The target is a toxin-antitoxin system antitoxin component, an Xre family protein.

Target sequence: MTNTKLLREKIEASGLKLAYIASQLWISPKALTMKIENQTQFKAAEIKRLSEILGIETAEEREQIFLS

Starting nanobody, numbered sequentially along the chain: QVQLQESGGGLVQAGGSLRLSCAASGGTFSLYTMAWFRQAPGKAREFAAGILSLIGSTDYEDSVKGRFTISRDNAKNTMYLQMNSLKPEDTAVYYCAAVSGAYGNLRSPNVPYKYWGKGTQVTVSS

This is the structural model for those sequences.
Amino acid sequence: MTNTKLLREKIEASGLKLAYIASQLWISPKALTMKIENQTQFKAAEIKRLSEILGIETAEEREQIFLS
Amino acid sequence: QVQLQESGGGLVQAGGSLRLSCAASGGTFSLYTMAWFRQAPGKAREFAAGILSLIGSTDYEDSVKGRFTISRDNAKNTMYLQMNSLKPEDTAVYYCAAVSGAYGNLRSPNVPYKYWGKGTQVTVSS
């Protein structure tokens, strides 16, 4: 389960557009929104890439956001 | 866990050039957004130039555009600032800074730069 609140806070703090983030994950902006809202799940590769983009450095922080 | 060390500062005549280096240790260098800040005597520290994590897009404070070039060498874990056409107004302590991740506006004061070097003095004489 993704912590939607924490993930949205990270995205907002980055100042990156959702369309840009989606393009970096090779998904549509709609698909990204569905994953953020727990309507579908992030793939492991998407979690790794999203963590790199958003500066989610530690295993503890990744677990807090993606394994809540 | 990331340590930053600047070098390359010094005294130079107006119109001259310097190249600053910022050596980084710890972390995965290519994942860090990095920047040079500068602080003139009696003034607040200000953004001078930045380079984004991963793809390496750059941005500059308006007064240094066309004169300063930020770059990095991931193999050496080192960021550079090439400073050309130096002016007395460029006199400052220059700090390198880093934060993990990408940001939509490198110049934004909201970019939460976490790791800072000790600074290197640049003095430009007329």
């Amino acid at each position: 389960m993704t912590n939607t609140k924490l993930l949205r806070e990270k995205i907002e703090a980055s100042g990156l557009k959702l369309a840009y983030i989606a393009s970096q994950l090779w998904i549509s902006p709609k698909a990204l929104t569905m994953k953020i809202e727990n309507q579908t799940q992030f793939k492991a590769a998407e979690i790794k890439r999203l963590s790199e983009i958003l500066g989610i450095e530690t295993a503890e922080e990744r677990e807090q956001i993606f394994l809540s | 866990q990331v340590q930053l060390q600047e070098s390359g500062g010094g005294l130079v005549q107006a119109g001259g050039s310097l190249r600053l280096s910022c050596a980084a240790s710890g972390g995965t260098f290519s994942l860090y957004t990095m920047a040079w800040f500068r602080q003139a005597p009696g003034k607040a520290r200000e953004f001078a130039a930045g380079i984004l994590s991963l793809i390496g897009s750059t941005d500059y404070e308006d007064s240094v555009k066309g004169r300063f070039t930020i770059s990095r060498d991931n193999a050496k874990n080192t960021m550079y600032l090439q400073m050309n056409s130096l002016k007395p107004e460029d006199t400052a302590v220059y700090y390198c800074a880093a934060v993990s991740g990408a940001y939509g506006n490198l110049r934004s004061p909201n970019v939460p730069y976490k790791y800072w070097g000790k600074g290197t003095q640049v003095t430009v004489s007329s």

All structures here are computer models, and the effects on binding are predicted from them rather than measured.

Q: The starting nanobody is the first template, meaning the best design so far. Its Y32 hydrogen-bonds to target E57, L54 grazes target R49 and I53, I55 grazes target Y20, and G104 bonds backbone to backbone with target S14. What does Y32E+L54H+I55W+G104Y do?

A: The mutant scores below the template, which is kept. The nanobody shifts, with W55 lying against target K17, A19 and Y20, and Y104 against target G15, L16 and K17, bonding to the G15 backbone. E32 and H54 find no steady partner, and binder L31 leaves target E52. The new aromatic contacts apparently fail to repay what is lost.

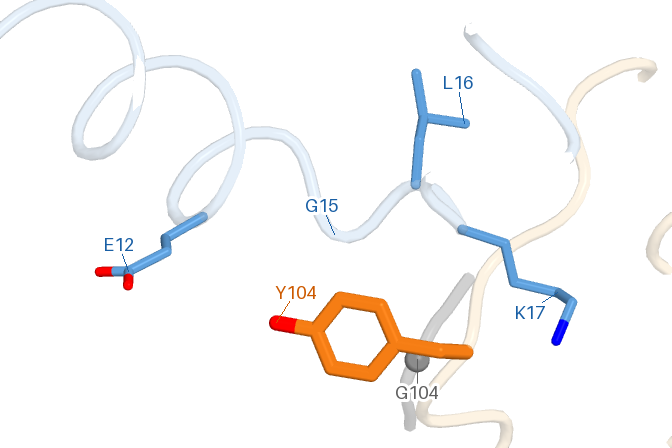
G104Y near target G15, L16 and K17, binders superimposed, with the old side chain gray, the new one orange and target residues blue. In every panel, a dashed line is a polar contact in that particular model; the text counts only contacts that most of the models share.

Q: Binder Y32, in CDR1, hydrogen-bonds to target E57. How does Y32M fare alone?

A: Predicted binding is improved, and this becomes the template. M32 has no steady contact, and binder Y103 loosens from target S14, but binder L54 now packs against target Y20, I55 against target L16, and A102 against target S14. The hydrogen bond seems dispensable, and giving it up may let CDR2 and CDR3 settle closer.

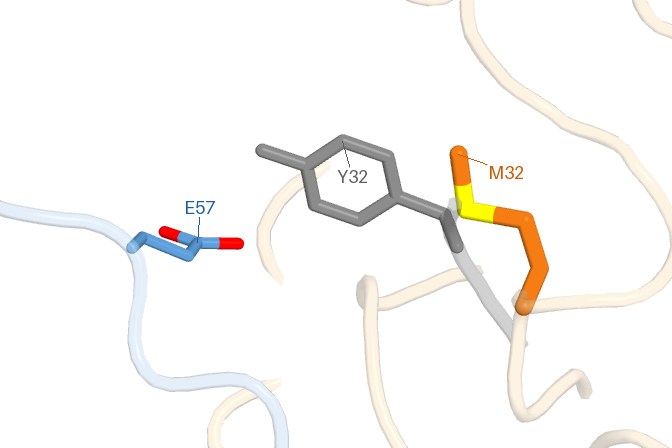
Y32M beside target E57.

Q: Binder L54, in CDR2, now rests against target Y20 and I53. What happens with L54N?

A: The mutant is a far poorer predicted binder, and the model cannot place it reliably. Asparagine is close to leucine in size but polar, so the likely cause is an amide set against a hydrophobic patch. The template keeps its leucine.

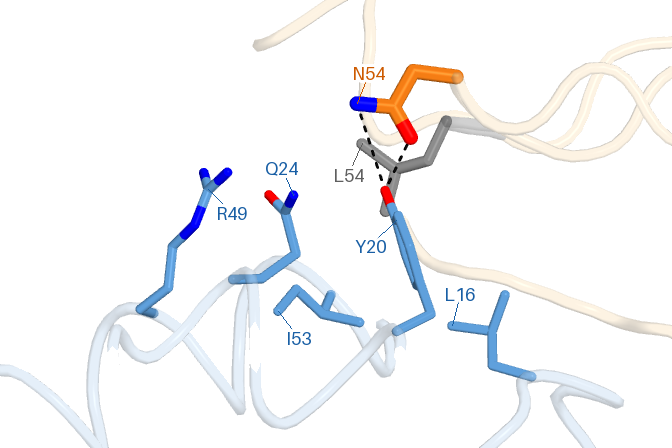
L54N among target L16, Y20, R49 and I53.

Q: Binder M32 and S53 have no steady contacts, L54 lies on target Y20 and I53, and S100 in CDR3 lies on target E57. What comes of M32F+S53T+L54M+S100R?

A: The modelled interface improves, and all four swaps enter the template. M54 adds target L16 to leucine's partners, and R100 forms a salt bridge with target E57 as binder K114 loses its own. F32 and T53 make no steady contact, while binder L31 moves from target E52 to I53. Flexible methionine may fill the patch better, and arginine suits an acidic neighbour, though neither can be credited separately.

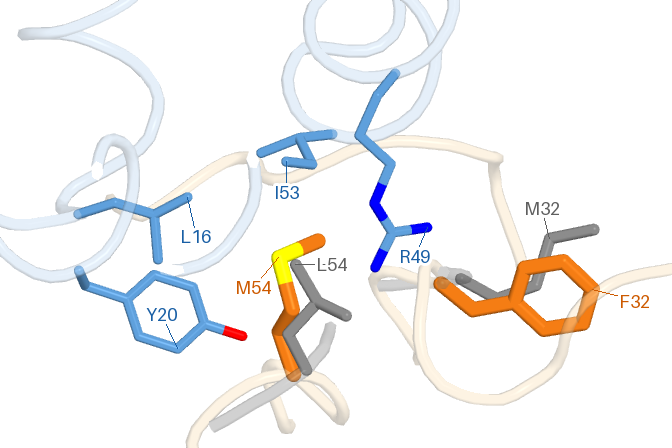
L54M and M32F with target L16, Y20, R49 and I53.

Q: Binder I55 packs against target L16 and Y20. Lighter contacts join binder G101 to target residues 52 to 55, Y103 to target K10, A13, S14 and G55, and N105 to target A13. How does I55L+G101A+Y103F+N105D compare?

A: It scores far below the template and has no dependable pose. The swaps look mild, but even a methyl group at 101 could crowd the target. Any of the other three may also contribute.

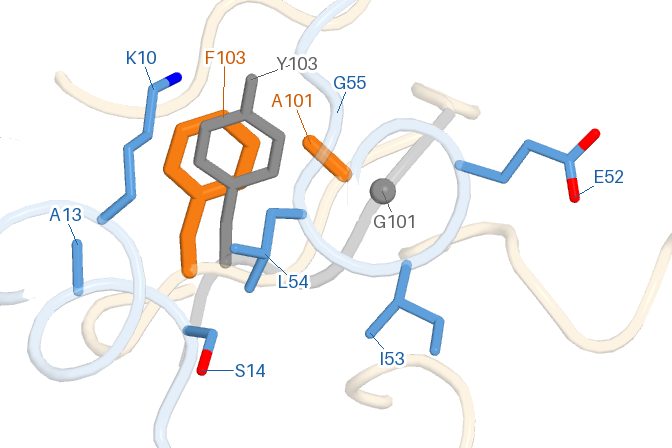
G101A and Y103F near target S14, I53 and G55, binders superimposed.

Q: Binder L52 brushes target S14 and L16, I55 lies on target L16 and Y20, and G101 skims target residues 52 to 55. A102 nestles against target S14 and L16 and bonds to the backbone of target I53. What follows from L52P+I55L+G101Q+A102P?

A: Predicted binding is greatly reduced, with no clear placement on the target. Proline lacks a backbone NH and restricts the chain, so it could disrupt the pairing at 102 or reshape CDR2 at 52. The template stands.

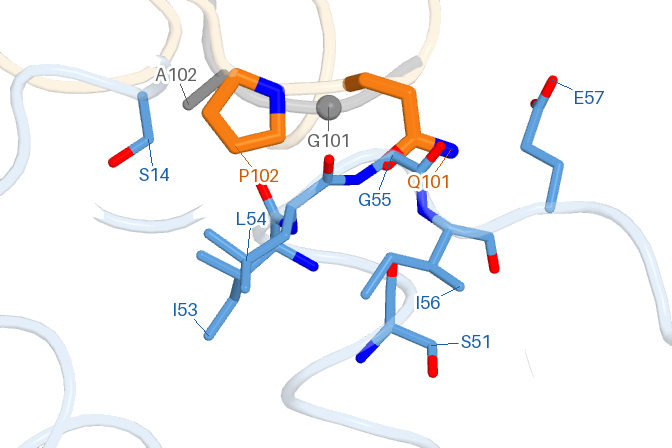
A102P and G101Q near target S14, I53 and G55, binders superimposed.

Q: Binder I55 and A102 both touch target L16, and R100 pairs with target E57. What is the effect of I55Y+R100S+A102N?

A: This mutant is expected to be a much weaker binder, and its position is uncertain. Serine cannot make the salt bridge, but earlier templates docked with S100. Suspicion therefore falls more on the larger side chains at 55 and 102.

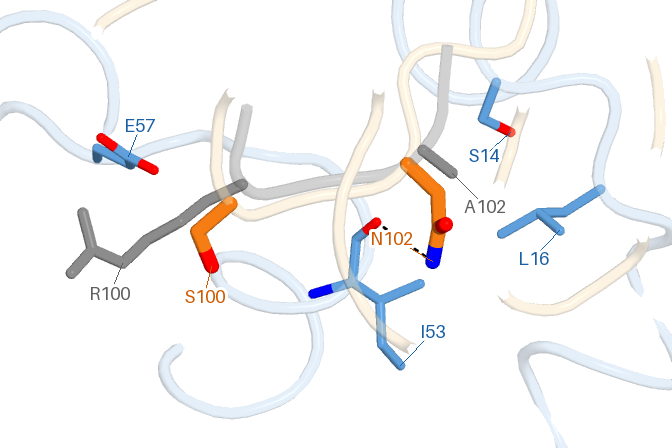
A102N and R100S with target S14, L16, I53 and E57.

Q: In CDR3, R100 meets target E57, A102 meets target S14, L16 and I53, Y103 lightly touches the surface near target S14, and G104 bonds to the backbones of target A13 and S14. What about R100L+A102S+Y103F+G104R?

A: The modelled interface deteriorates sharply, leaving no trustworthy pose and the template unchanged. Glycine allows close approach and backbone angles that arginine resists, so the pairing at 104 may be lost. Removing the charge at 100 could add to the cost.

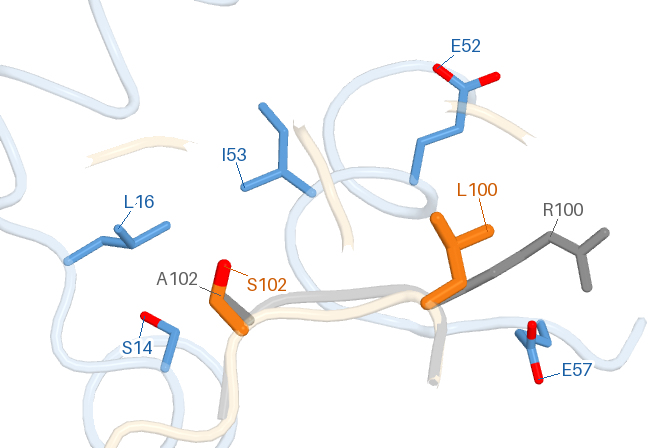
A102S and R100L near target S14, L16, I53 and E57, binders superimposed.

Q: Binder Y103 skims target K10, A13, S14 and G55, while R107, S108 and N110 have no steady partners. Where does Y103R+R107N+S108L+N110R land?

A: It scores far below the template. R103 still only brushes the target, and the other new residues stay clear. Binder N105 even gains hydrogen bonds to the backbones of target E12 and A13, and L31 regains target E52, so the contacts do not explain the drop.

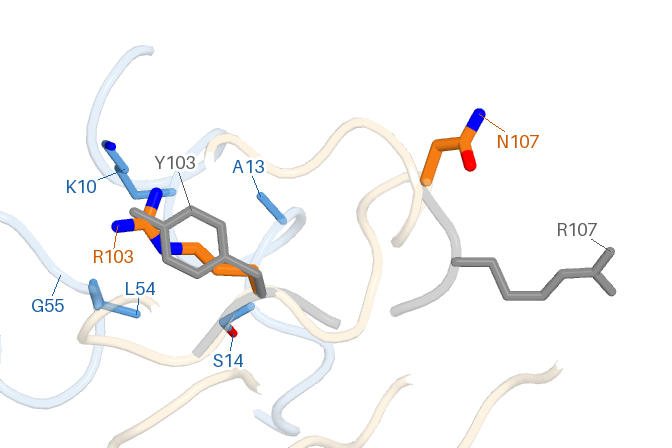
Y103R and R107N with target K10, A13, S14 and G55.

Q: Binder M54 covers target L16, Y20 and I53. Y103 and N105 both graze target A13, and P109 has no steady contact. What does M54L+Y103R+N105R+P109R bring?

A: The result is a much poorer predicted binder, so the template stays. Binder R103 hydrogen-bonds to the backbone of target L54, but the leucine at binder position 54 packs only on target Y20. R105 barely reaches target A13, and R109 finds no partner. Thinner hydrophobic packing is a plausible cause, as is a looser CDR3 without its proline.

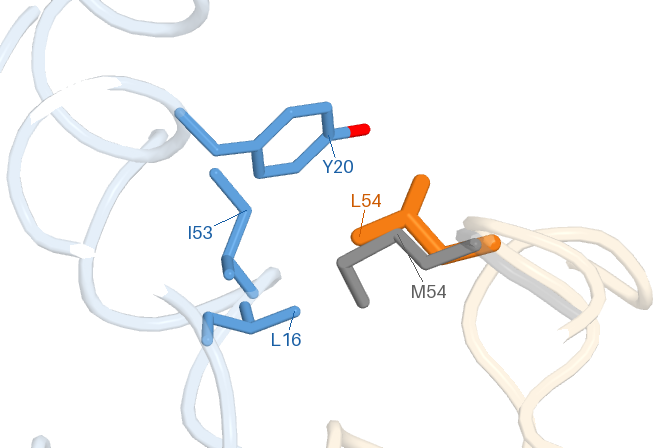
M54L with target L16, Y20 and I53.

Q: Binder F32 and T53 lack steady contacts, and M54 sits on target L16, Y20 and I53. How does F32Y+T53S+M54L, which restores three starting residues, perform?

A: Predicted binding is reduced by a wide margin, and the template is retained. In a shifted pose, Y32 only grazes target E57 and binder L54 only grazes target R49 and I53. Binder I55 leaves target L16 and R100 loses its salt bridge, despite some new packing by binder L31, R100 and Y103. Arginine at 100 does not seem sufficient without the CDR1 and CDR2 changes.

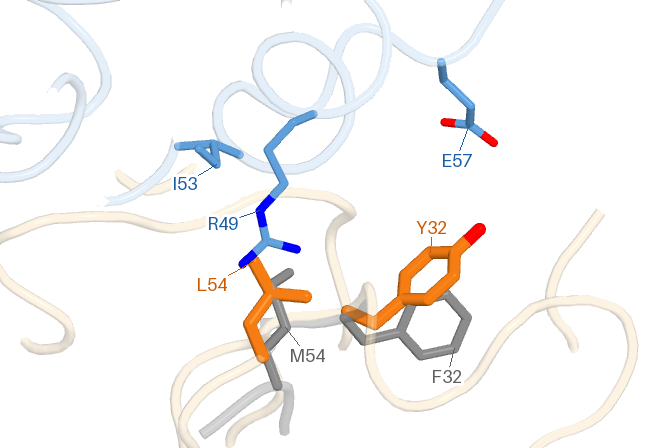
M54L and F32Y with target R49, I53 and E57, binders superimposed.

Q: Binder R100 pairs with target E57, while G101 and Y103 lie lightly on the target around G55. What results from R100K+G101L+Y103H?

A: The mutant scores far below the template and cannot be docked with confidence. Lysine keeps the positive charge, so the bulk of leucine at 101 is the likelier culprit, although no swap is isolated.

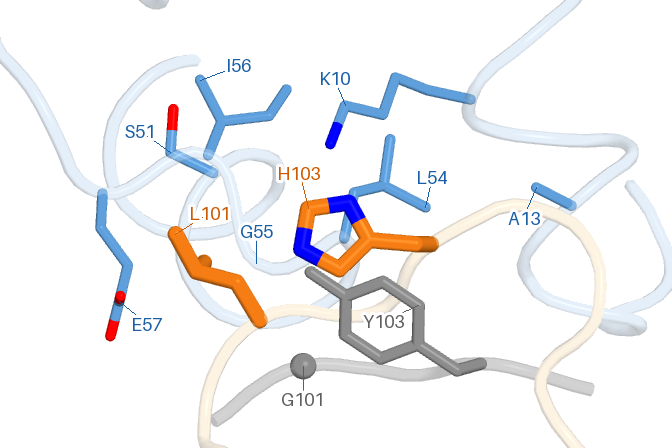
G101L and Y103H near target A13, L54 and G55, binders superimposed.

Q: Binder N110, in CDR3, makes no steady contact with the target. What does N110G do?

A: Predicted binding is essentially unchanged, and the template keeps N110. Glycine makes no contact either, which suggests that this side chain matters little to the interface.

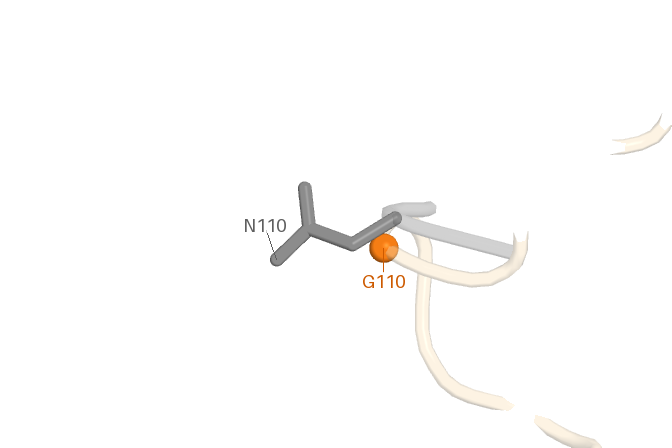
N110G, with no target residue near enough to be drawn.

Q: Binder F29 and S30 in CDR1, and G56 in CDR2, have no steady target partners. How does F29Y+S30G+G56D turn out?

A: It is expected to be a stronger binder and becomes the template. Y29 hydrogen-bonds to target R49 and E52 and packs against E52, while G30 and D56 make no steady contact. Binder F32 replaces L31 on target I53, and M54 gains packing on target Q24 and a backbone hydrogen bond to target Y20. The tyrosine hydroxyl, able to both donate and accept, probably suits the charged pair, though the other swaps may help shape the loops.

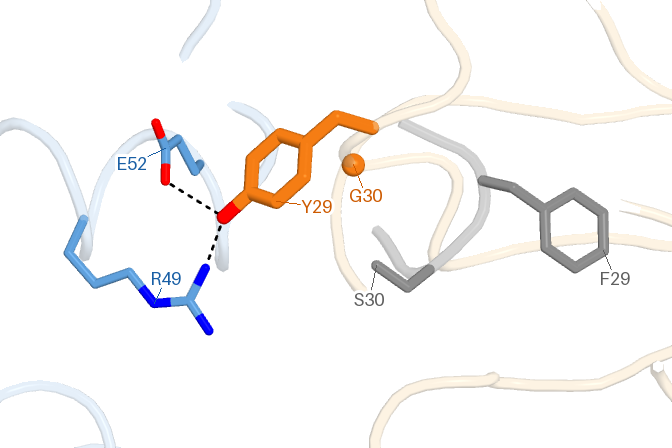
F29Y and S30G with target R49 and E52, binders superimposed.

Q: Binder R100 now simply packs against target E57. A102 bonds to the backbone of target I53, and G104 to those of target A13 and S14. What happens with R100Y+A102F+G104S?

A: The modelled interface deteriorates badly, and no reliable pose emerges. A phenyl ring probably cannot fit where alanine's methyl meets target S14 and L16, and serine may strain the loop at 104. The template holds.

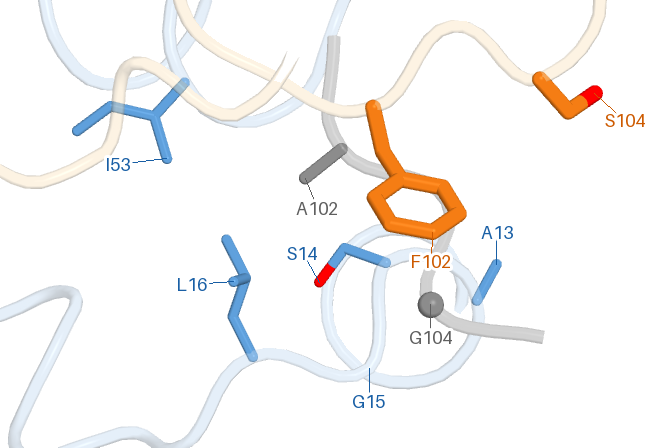
A102F and G104S with target A13, S14, L16 and I53.

Q: Binder Y29 bonds to target R49 and E52, M34 has no steady contact, and M54 touches target Y20, Q24 and I53. What is the outcome of Y29F+M34Y+M54L?

A: The mutant is a far poorer predicted binder and is set aside. F29 loses its hold, consistent with a role for the hydroxyl. Binder L54 packs on target L16, Y20 and I53 but lacks the Q24 contact and the hydrogen bond, and F32 leaves target I53. Y34 has no steady target contact, yet might disturb the nanobody's core.

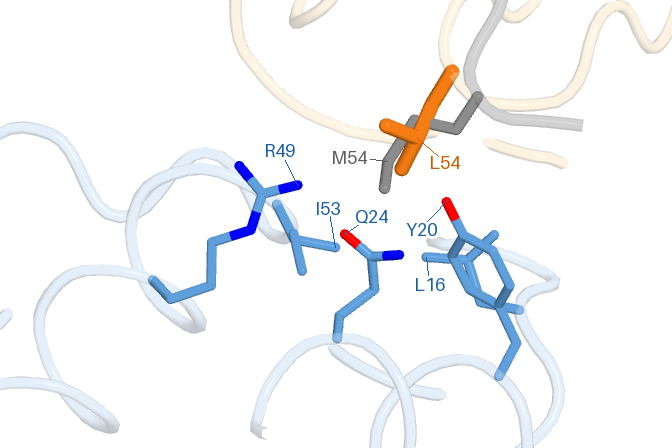
M54L with target L16, Y20, Q24 and I53.

Q: Binder L52, in CDR2, only brushes target S14 and L16. How does L52V fare?

A: It scores far below the template, which is kept. V52 has no steady contact, and the effect spreads to CDR1, where Y29 loses its hydrogen bonds to target R49 and E52 and F32 comes off target I53. Leucine may brace the loops in a way that shorter, beta-branched valine cannot.

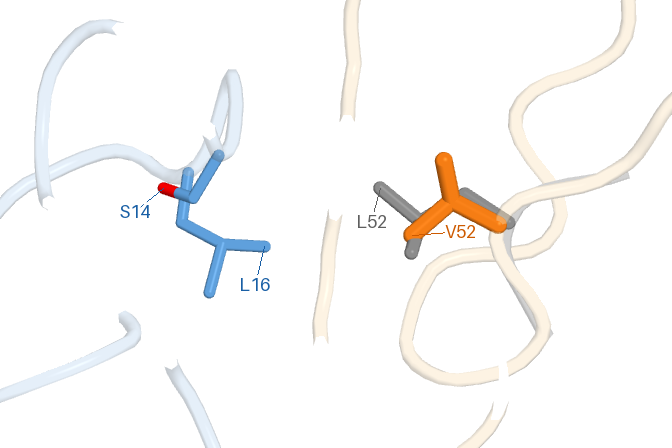
L52V with target S14 and L16.

The best design overall is the template that carries F29Y+S30G+Y32F+S53T+L54M+G56D+S100R relative to the start. It is a far better predicted binder than the starting nanobody, and its interface is modelled with confidence.

Final sequence: QVQLQESGGGLVQAGGSLRLSCAASGGTYGLFTMAWFRQAPGKAREFAAGILTMIDSTDYEDSVKGRFTISRDNAKNTMYLQMNSLKPEDTAVYYCAAVRGAYGNLRSPNVPYKYWGKGTQVTVSS

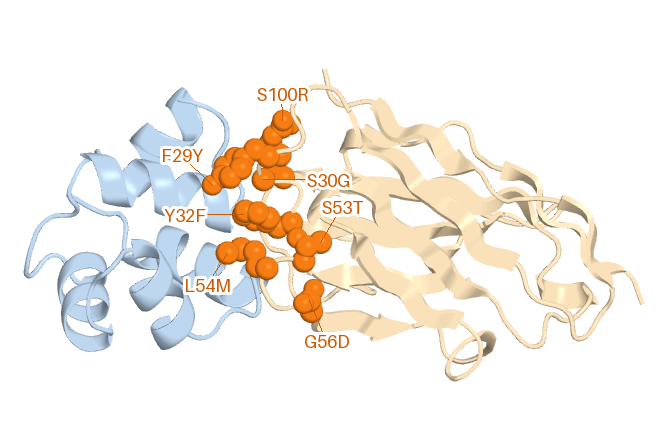
The final complex, with the target pale blue, the binder pale orange and the side chains that differ from the start as orange spheres.

The predictions favor hydrophobic cover for the patch formed by target L16, Y20 and I53, supplied by binder M54, I55 and F32. Methionine fares best at 54, although it was compared with leucine only alongside other swaps. At the charged edge, they favor tyrosine at binder 29 to bridge target R49 and E52. Arginine at binder 100 suits target E57, though its salt bridge does not persist in the final model.

In CDR3, the predictions favor small residues: G101, A102 for backbone pairing with target I53, and G104 for pairing with target A13 and S14. Every mutant that altered one of these scored lower, always with other swaps present. The clearest things to avoid, each shown by a single swap, are polar asparagine at binder 54 and shortening binder L52 to valine, however slight that leucine's own contact appears.